Designing an antibody Fv against SdhE

The target is the FAD assembly factor SdhE from Niveibacterium: MSALKERVKWRSRRGLLELDIFFTRFYEQKLDTLSDAELETLLDLLTTDDIELWKWVGGREECPVEEWKGLIAAIRQS

The starting Fv, numbered sequentially along each chain, is: VH: QVQLVQSGAEVKKPGASVKVSCKASGYTFTDYYMHWVRQAPGQGLEWMGEIRPKSGATNYNEKFKSRVTMTRDTSTSTVYMELSSLRSEDTAVYYCARADFSVRFDLWGQGTTVTVSS VL: DIQMTQSPSSLSASVGDRVTITCRASQGVHYGLAWYQQKPGKAPKLLIYSVSSLHTGVPSRFSGSGSGTDFTFTISSLQPEDIATYYCQQNSNSIYTFGQGTKLEIK

Structure prediction before any mutation:
């Protein structure tokens, strides 16, 4: 596994059970198919505070960042 | 007690190498990334790179990539940063810093002064 | 690399003053913006992460705001112990960059 993929997985550990479940399932299905550009976008969106990220991934609010919406939707649907 | 303890000050000549150690204690060494940040006298902070202690995987600032090597020894909970082909502009304090999953540098070593002079 | 430019480079203020420091990124960093405090001879200390989230144990007089490329760090009422150099840092990608620092002095 590349260093970039390792880093993305590690930064996805939130200690918030529901979030961690979504990320675990998403990477089990998709990690090997994500481009470097998508992995860099994931690093960026993972700078978001846990509570805000949960609102988007959990579907309570729409992600306000247009370029992240596709990845957020894919994580939610996993 | 949770801490990072670095090796002592170094004085080097141009062209030499220096290897700085950073020993972690009081937490699970392999659960956090370790970063190196340097600060030249009177200057700001400069990120050099990171290592994942669990795997040994590294990611370097391109500025240093040809001269820096970061390693770790999980049996001693220690990371190392080696900088080769030293120049006078490498004179700085070198810090190790632990990062959590949000890249919060919440624990720093005390710093290691490296002086490069002829 | 994303360049981070702070202003001012230095400032002097009185105890009780509101202090504002700005940080400008060469490209958008979304939430990947943190603020660090460094006192002379000491390692930096994290104050704020994700633009506006206060790190544990940091006094509430410290705050952060901003979006896109323009970010602001504020001390609502300056205290004597706040003498330090302050750095912004972007961490929105796999390469991290710090601003050049802002030295804060008490008049």

All structures here are computed rather than measured, as is every verdict on whether a change helps, hurts or preserves binding.

Q: Heavy-chain V103, in CDR-H3, rests against the target's R11. What does V103→I do?

A: Predicted binding is reduced. The variant cannot be placed confidently on the target, so its contacts offer no explanation.

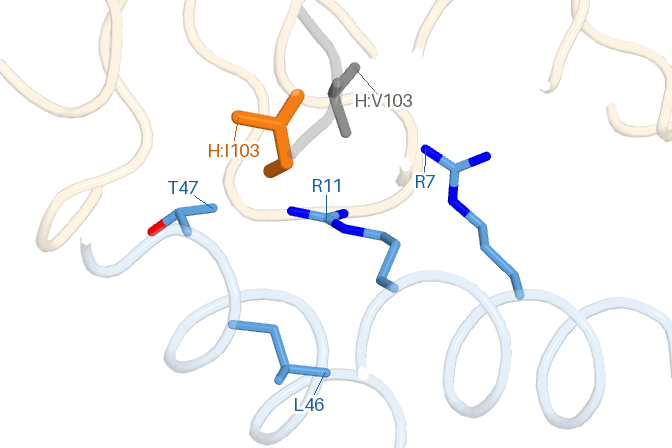
Heavy-chain V103→I, overlaid on the earlier pose near target R7, R11, L46 and T47, with the old side chain gray, the new one orange and the target's residues blue. Here and below, any dashes link polar atoms that lie close in one sampled model; some don't hold up in repeat predictions, and the text doesn't count them.

Q: Heavy-chain A57, in CDR-H2, grazes the target's E6. How does A57→V fare?

A: It scores below the starting design, again without a reliable pose. A branched side chain may be too bulky here, but that is a guess.

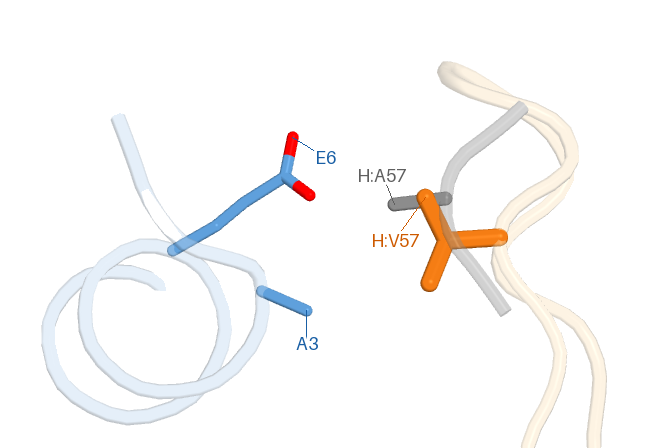
Heavy-chain A57→V near target A3 and E6.

Q: Nearby, heavy-chain S55 hydrogen-bonds to the target's E6. What happens with S55→E?

A: Predicted binding is greatly improved, and this variant becomes the current lead. The glutamate makes no stable contact with the target, and light-chain H30 loses its hold on the target's D44. These contacts do not explain the gain.

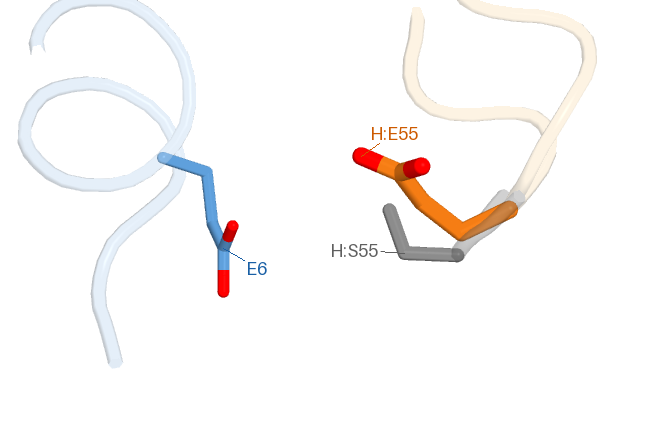
Heavy-chain S55→E beside target E6.

Q: Light-chain S53, in CDR-L2, brushes the target's D49. What about S53→G?

A: This is predicted to be deleterious. Glycine makes no lasting contact, light-chain S50 loses a hydrogen bond to the target's D49 backbone, and heavy-chain F101 loses some packing. The added flexibility may unsettle the loop.

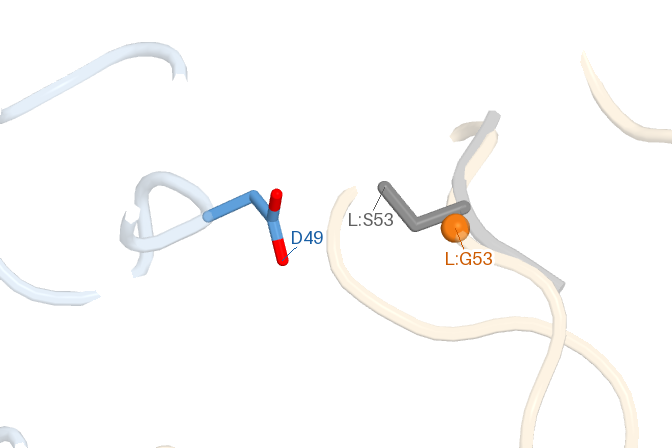
Light-chain S53→G beside target D49.

Q: Heavy-chain F101, in CDR-H3, lies against the target's W10, R11 and R14, with a backbone hydrogen bond to R11. How does F101→R compare?

A: It is predicted to improve binding and joins the current lead. Arginine packs against the target's W10, R11 and R13 and adds hydrogen bonds to the backbone of W10 and R13. Carbonyls are often exposed where a helix ends, so a long hydrogen-bond donor probably suits this spot despite the positive charges nearby.

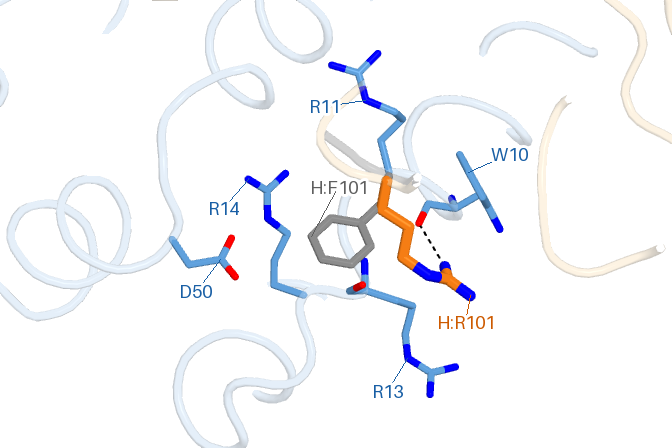
Heavy-chain F101→R among target W10, R11, R13, R14 and D50.

Q: Heavy-chain A99, also in CDR-H3, only skims the target's W10. What comes of A99→E?

A: Predicted binding is improved, and the change is carried forward. Glutamate packs against the target's W10 and forms a salt bridge with R11, while heavy-chain Y33 and light-chain Y96 gain hydrogen bonds to the target's R7. An acid likely complements this arginine-rich helix.

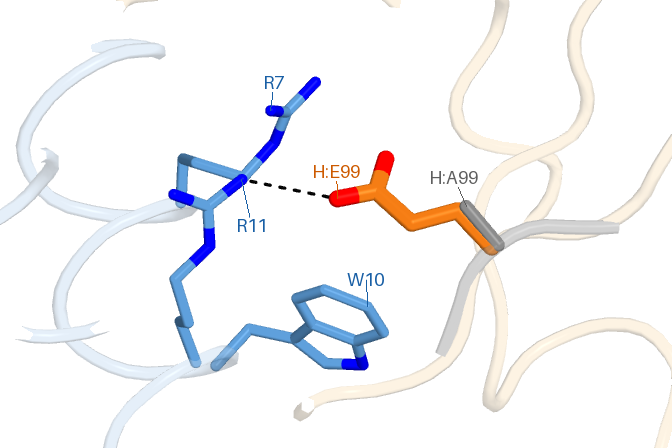
Heavy-chain A99→E with target R7, W10 and R11.

Q: Heavy-chain R101 now hydrogen-bonds to the target's W10 backbone and leans on W10 and R13. What does R101→P do?

A: The variant scores below the current lead. Proline packs against the target's W10, R11 and R13 but cannot donate a hydrogen bond. That may be the cost, along with heavy-chain V103 losing its packing.

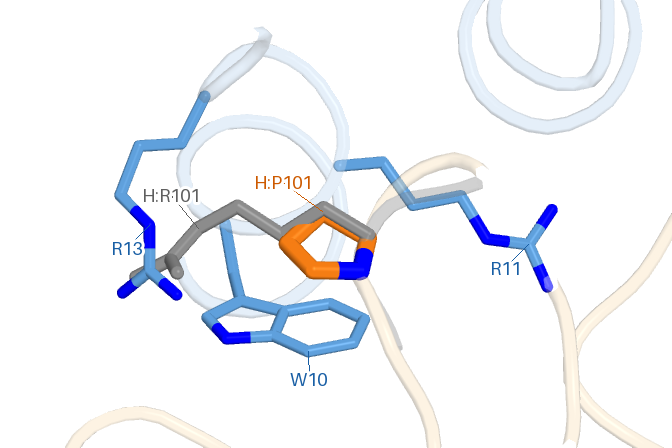
Heavy-chain R101→P with target W10, R11 and R13.

Q: Heavy-chain D100 makes only glancing contact with the target's W10. What is the effect of D100→N?

A: Predicted binding is essentially unchanged, so D100 stays. Asparagine touches the target just as lightly, suggesting that this charge matters little.

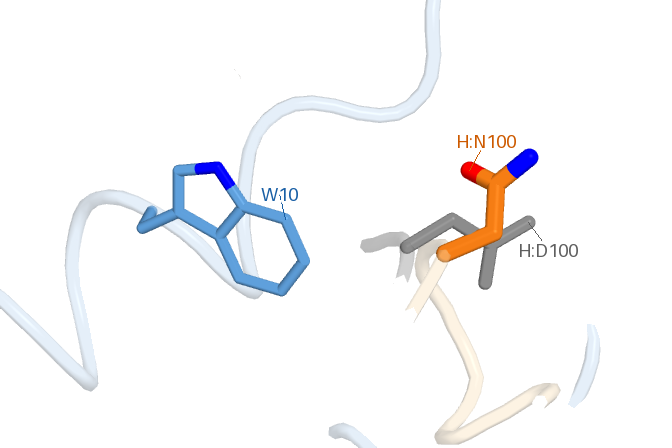
Heavy-chain D100→N near target W10.

Q: Light-chain Y49, a framework residue, hydrogen-bonds to the target's D49. How does Y49→G turn out?

A: It is predicted to impair binding. Glycine cannot reach the target, and a new salt bridge from heavy-chain R104 to the target's D49 apparently fails to make up for the tyrosine.

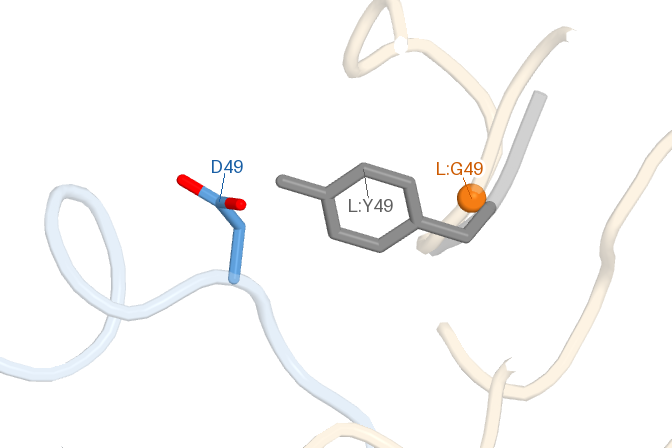
Light-chain Y49→G near target D49.

Q: Light-chain Y31, in CDR-L1, sits against the target's T48, W56 and W68. What follows from Y31→Q?

A: This step is predicted to be neutral, and the current lead stands. Glutamine keeps the contacts with the target's T48 and W68 but not W56, so an aromatic ring seems optional.

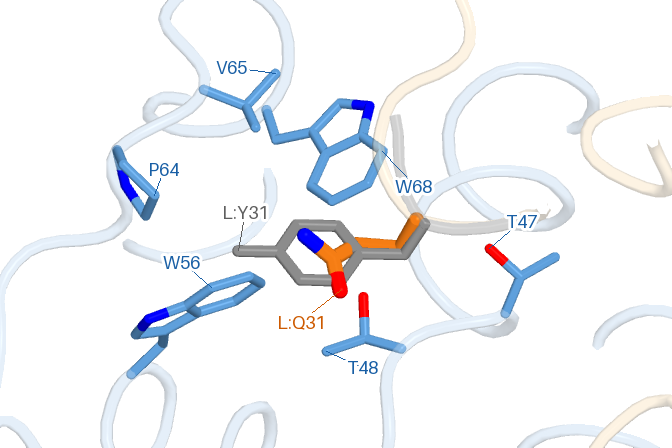
Light-chain Y31→Q among target T47, T48, W56, P64, V65 and W68.

Q: Back at heavy-chain R101, with its hydrogen bond to the target's W10 backbone, what about R101→K?

A: It scores level with the current lead, which keeps arginine. Lysine hydrogen-bonds to the backbone of the target's W10 and R13. This supports the idea that a long donor is what counts, since phenylalanine and proline offer none.

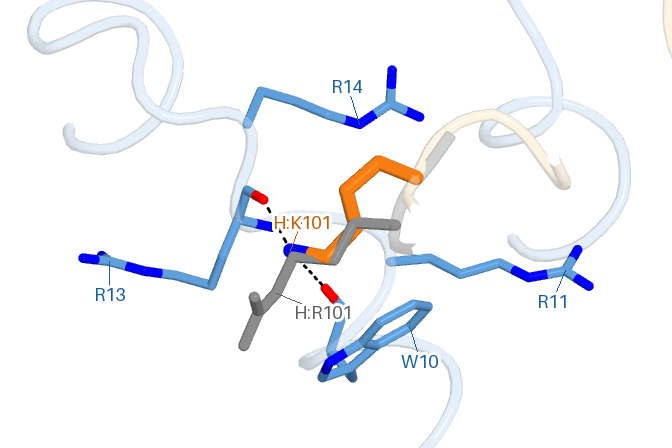
Heavy-chain R101→K with target W10, R11, R13 and R14.

Q: Light-chain N93, in CDR-L3, lightly touches the target's L43. What does N93→V bring?

A: Predicted binding stays about the same, and the change is not kept. Valine finds no consistent contact, as might be expected at the rim of an interface.

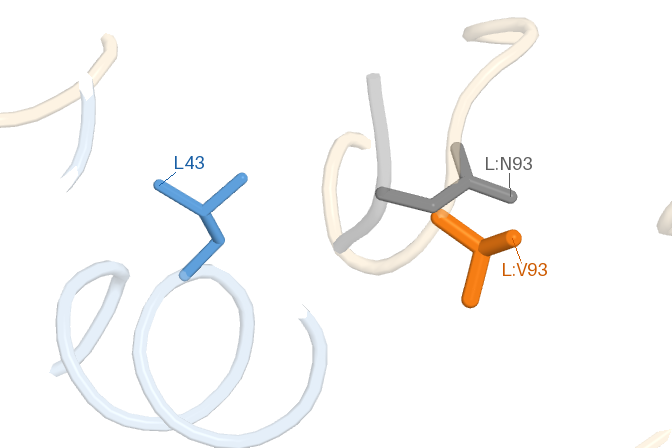
Light-chain N93→V near target L43.

Q: At that same position by the target's L43, how does light-chain N93→R do?

A: Predicted binding is reduced. Arginine forms a salt bridge with the target's D44, but the one between heavy-chain E99 and the target's R11 disappears. The new pairing may shift the Fv at the expense of a more useful one.

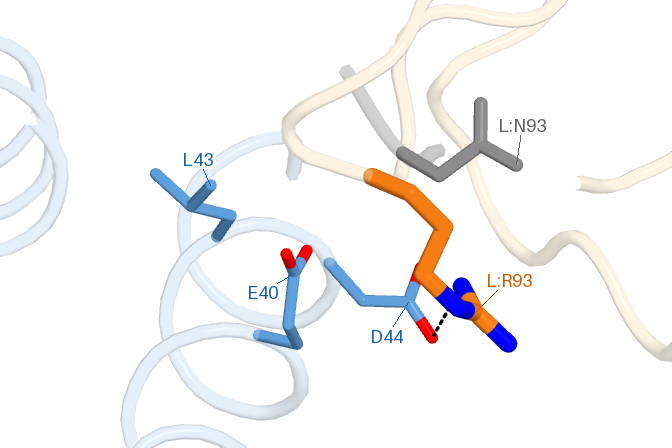
Light-chain N93→R with target E40, L43 and D44.

Q: Returning to light-chain Y31 and its packing against the target's T48, W56 and W68, what does Y31→R do?

A: It is predicted to be neutral, so tyrosine remains. Arginine keeps all three contacts and adds a salt bridge with the target's E52. An exposed ion pair may gain little over contact with water.

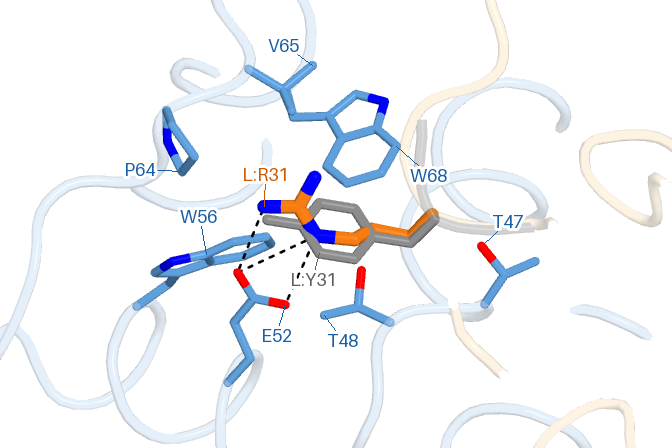
Light-chain Y31→R among target T48, E52, W56 and W68.

Q: Heavy-chain Y32, in CDR-H1, just grazes the target's W10. What happens with Y32→G?

A: The variant scores about the same as the current lead and is set aside. Glycine also grazes the target's W10, so the ring probably adds little to the interface.

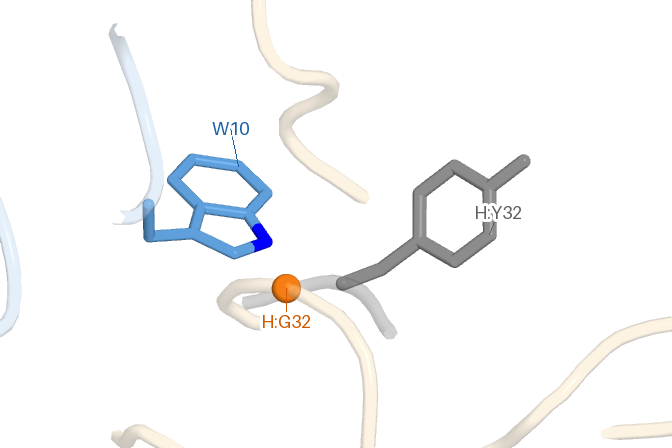
Heavy-chain Y32→G near target W10.

Q: Its neighbor, heavy-chain Y33, packs against the target's R7 and W10 and hydrogen-bonds to R7. What about Y33→A?

A: Predicted binding is sharply reduced. Alanine touches only the target's W10, and heavy-chain R52 ends up near the like-charged R7 of the target. The Y33 hydrogen bond also vanishes in several neutral steps, so the ring's packing is probably the greater loss.

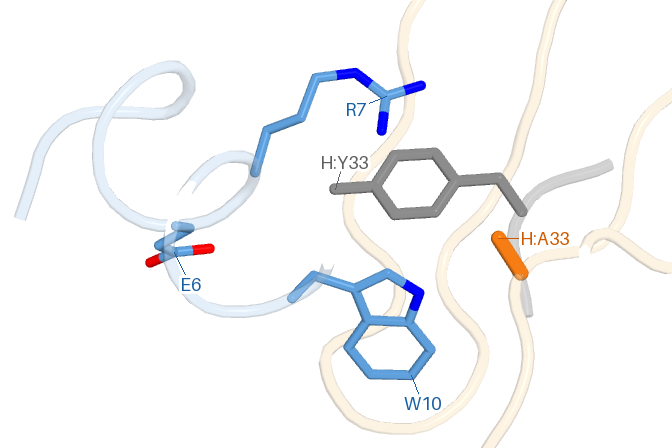
Heavy-chain Y33→A with target E6, R7 and W10.

Q: In the current lead, heavy-chain V103 nestles against the target's R11 and T47. How does V103→Q fare?

A: It scores far below the current lead. Glutamine keeps contact with the target's R11 but not T47, and the salt bridge from heavy-chain E99 is lost. Isoleucine also scored lower in the starting design, so the space may be too tight for anything larger than valine.

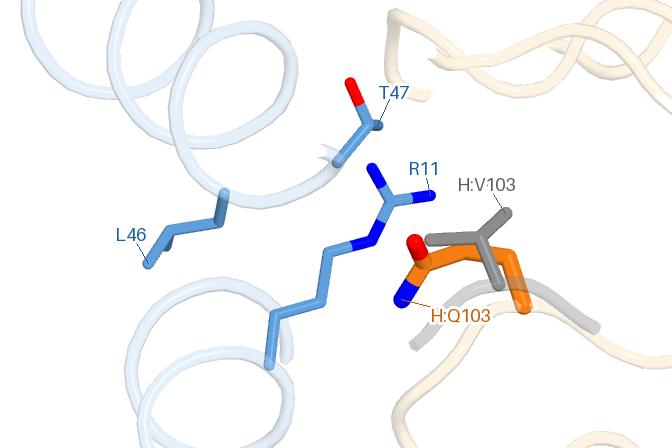
Heavy-chain V103→Q with target R11, L46 and T47.

Q: Heavy-chain E99 lies against the target's W10 and pairs with its R11. What does E99→K do?

A: It is predicted to be strongly deleterious. Lysine still packs against the target's W10 but brings positive charge close to R7 and R11. With glutamate ahead of both alanine and lysine, charge looks decisive here.

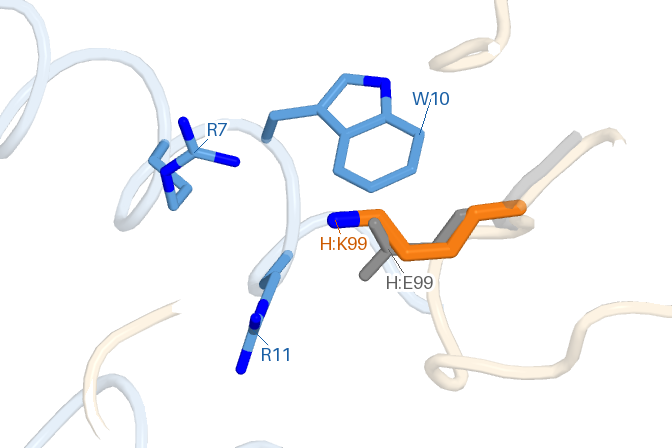
Heavy-chain E99→K with target R7, W10 and R11.

The best design overall carries heavy-chain S55→E, F101→R and A99→E. It has a confidently modelled interface and is predicted to bind far better than the start: VH: QVQLVQSGAEVKKPGASVKVSCKASGYTFTDYYMHWVRQAPGQGLEWMGEIRPKEGATNYNEKFKSRVTMTRDTSTSTVYMELSSLRSEDTAVYYCAREDRSVRFDLWGQGTTVTVSS VL: DIQMTQSPSSLSASVGDRVTITCRASQGVHYGLAWYQQKPGKAPKLLIYSVSSLHTGVPSRFSGSGSGTDFTFTISSLQPEDIATYYCQQNSNSIYTFGQGTKLEIK

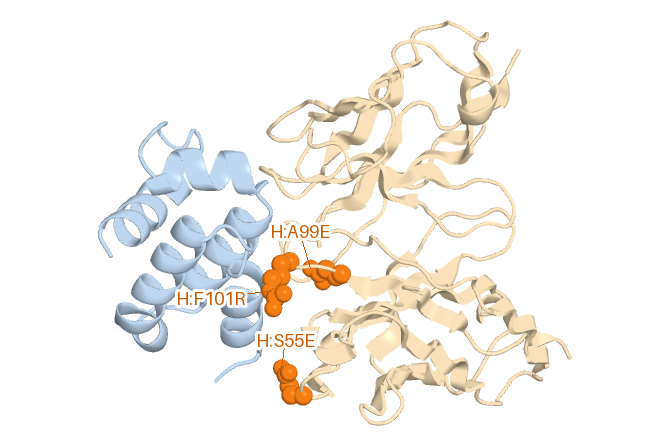
The final complex, with the target pale blue, the Fv pale orange and the changed side chains as orange spheres.

What does this target want? The predictions favor a binder built around its E6, R7, W10 and R11. On the heavy chain, that means an acid at 99 for the target's R11, tyrosine at 33 against R7 and W10, arginine or lysine at 101 to reach the backbone, and a compact valine at 103. Heavy-chain E50 and R52 pair with the target's R7 and E6, though neither was varied. Glutamate is favored over serine at heavy-chain 55, for reasons the contacts leave unclear.

The light chain covers the target's T47 to D49 and W68, where the predictions favor keeping light-chain Y49 and S53. Light-chain 31 accepts tyrosine, glutamine or arginine, and heavy-chain 32 and 100 tolerate the changes tried.

The predictions argue against positive charge at heavy-chain 99, proline at 101, removing the ring at 33, and larger side chains at 57 or 103. They also disfavor arginine at light-chain 93, a reminder that a new salt bridge can come at the cost of an existing one.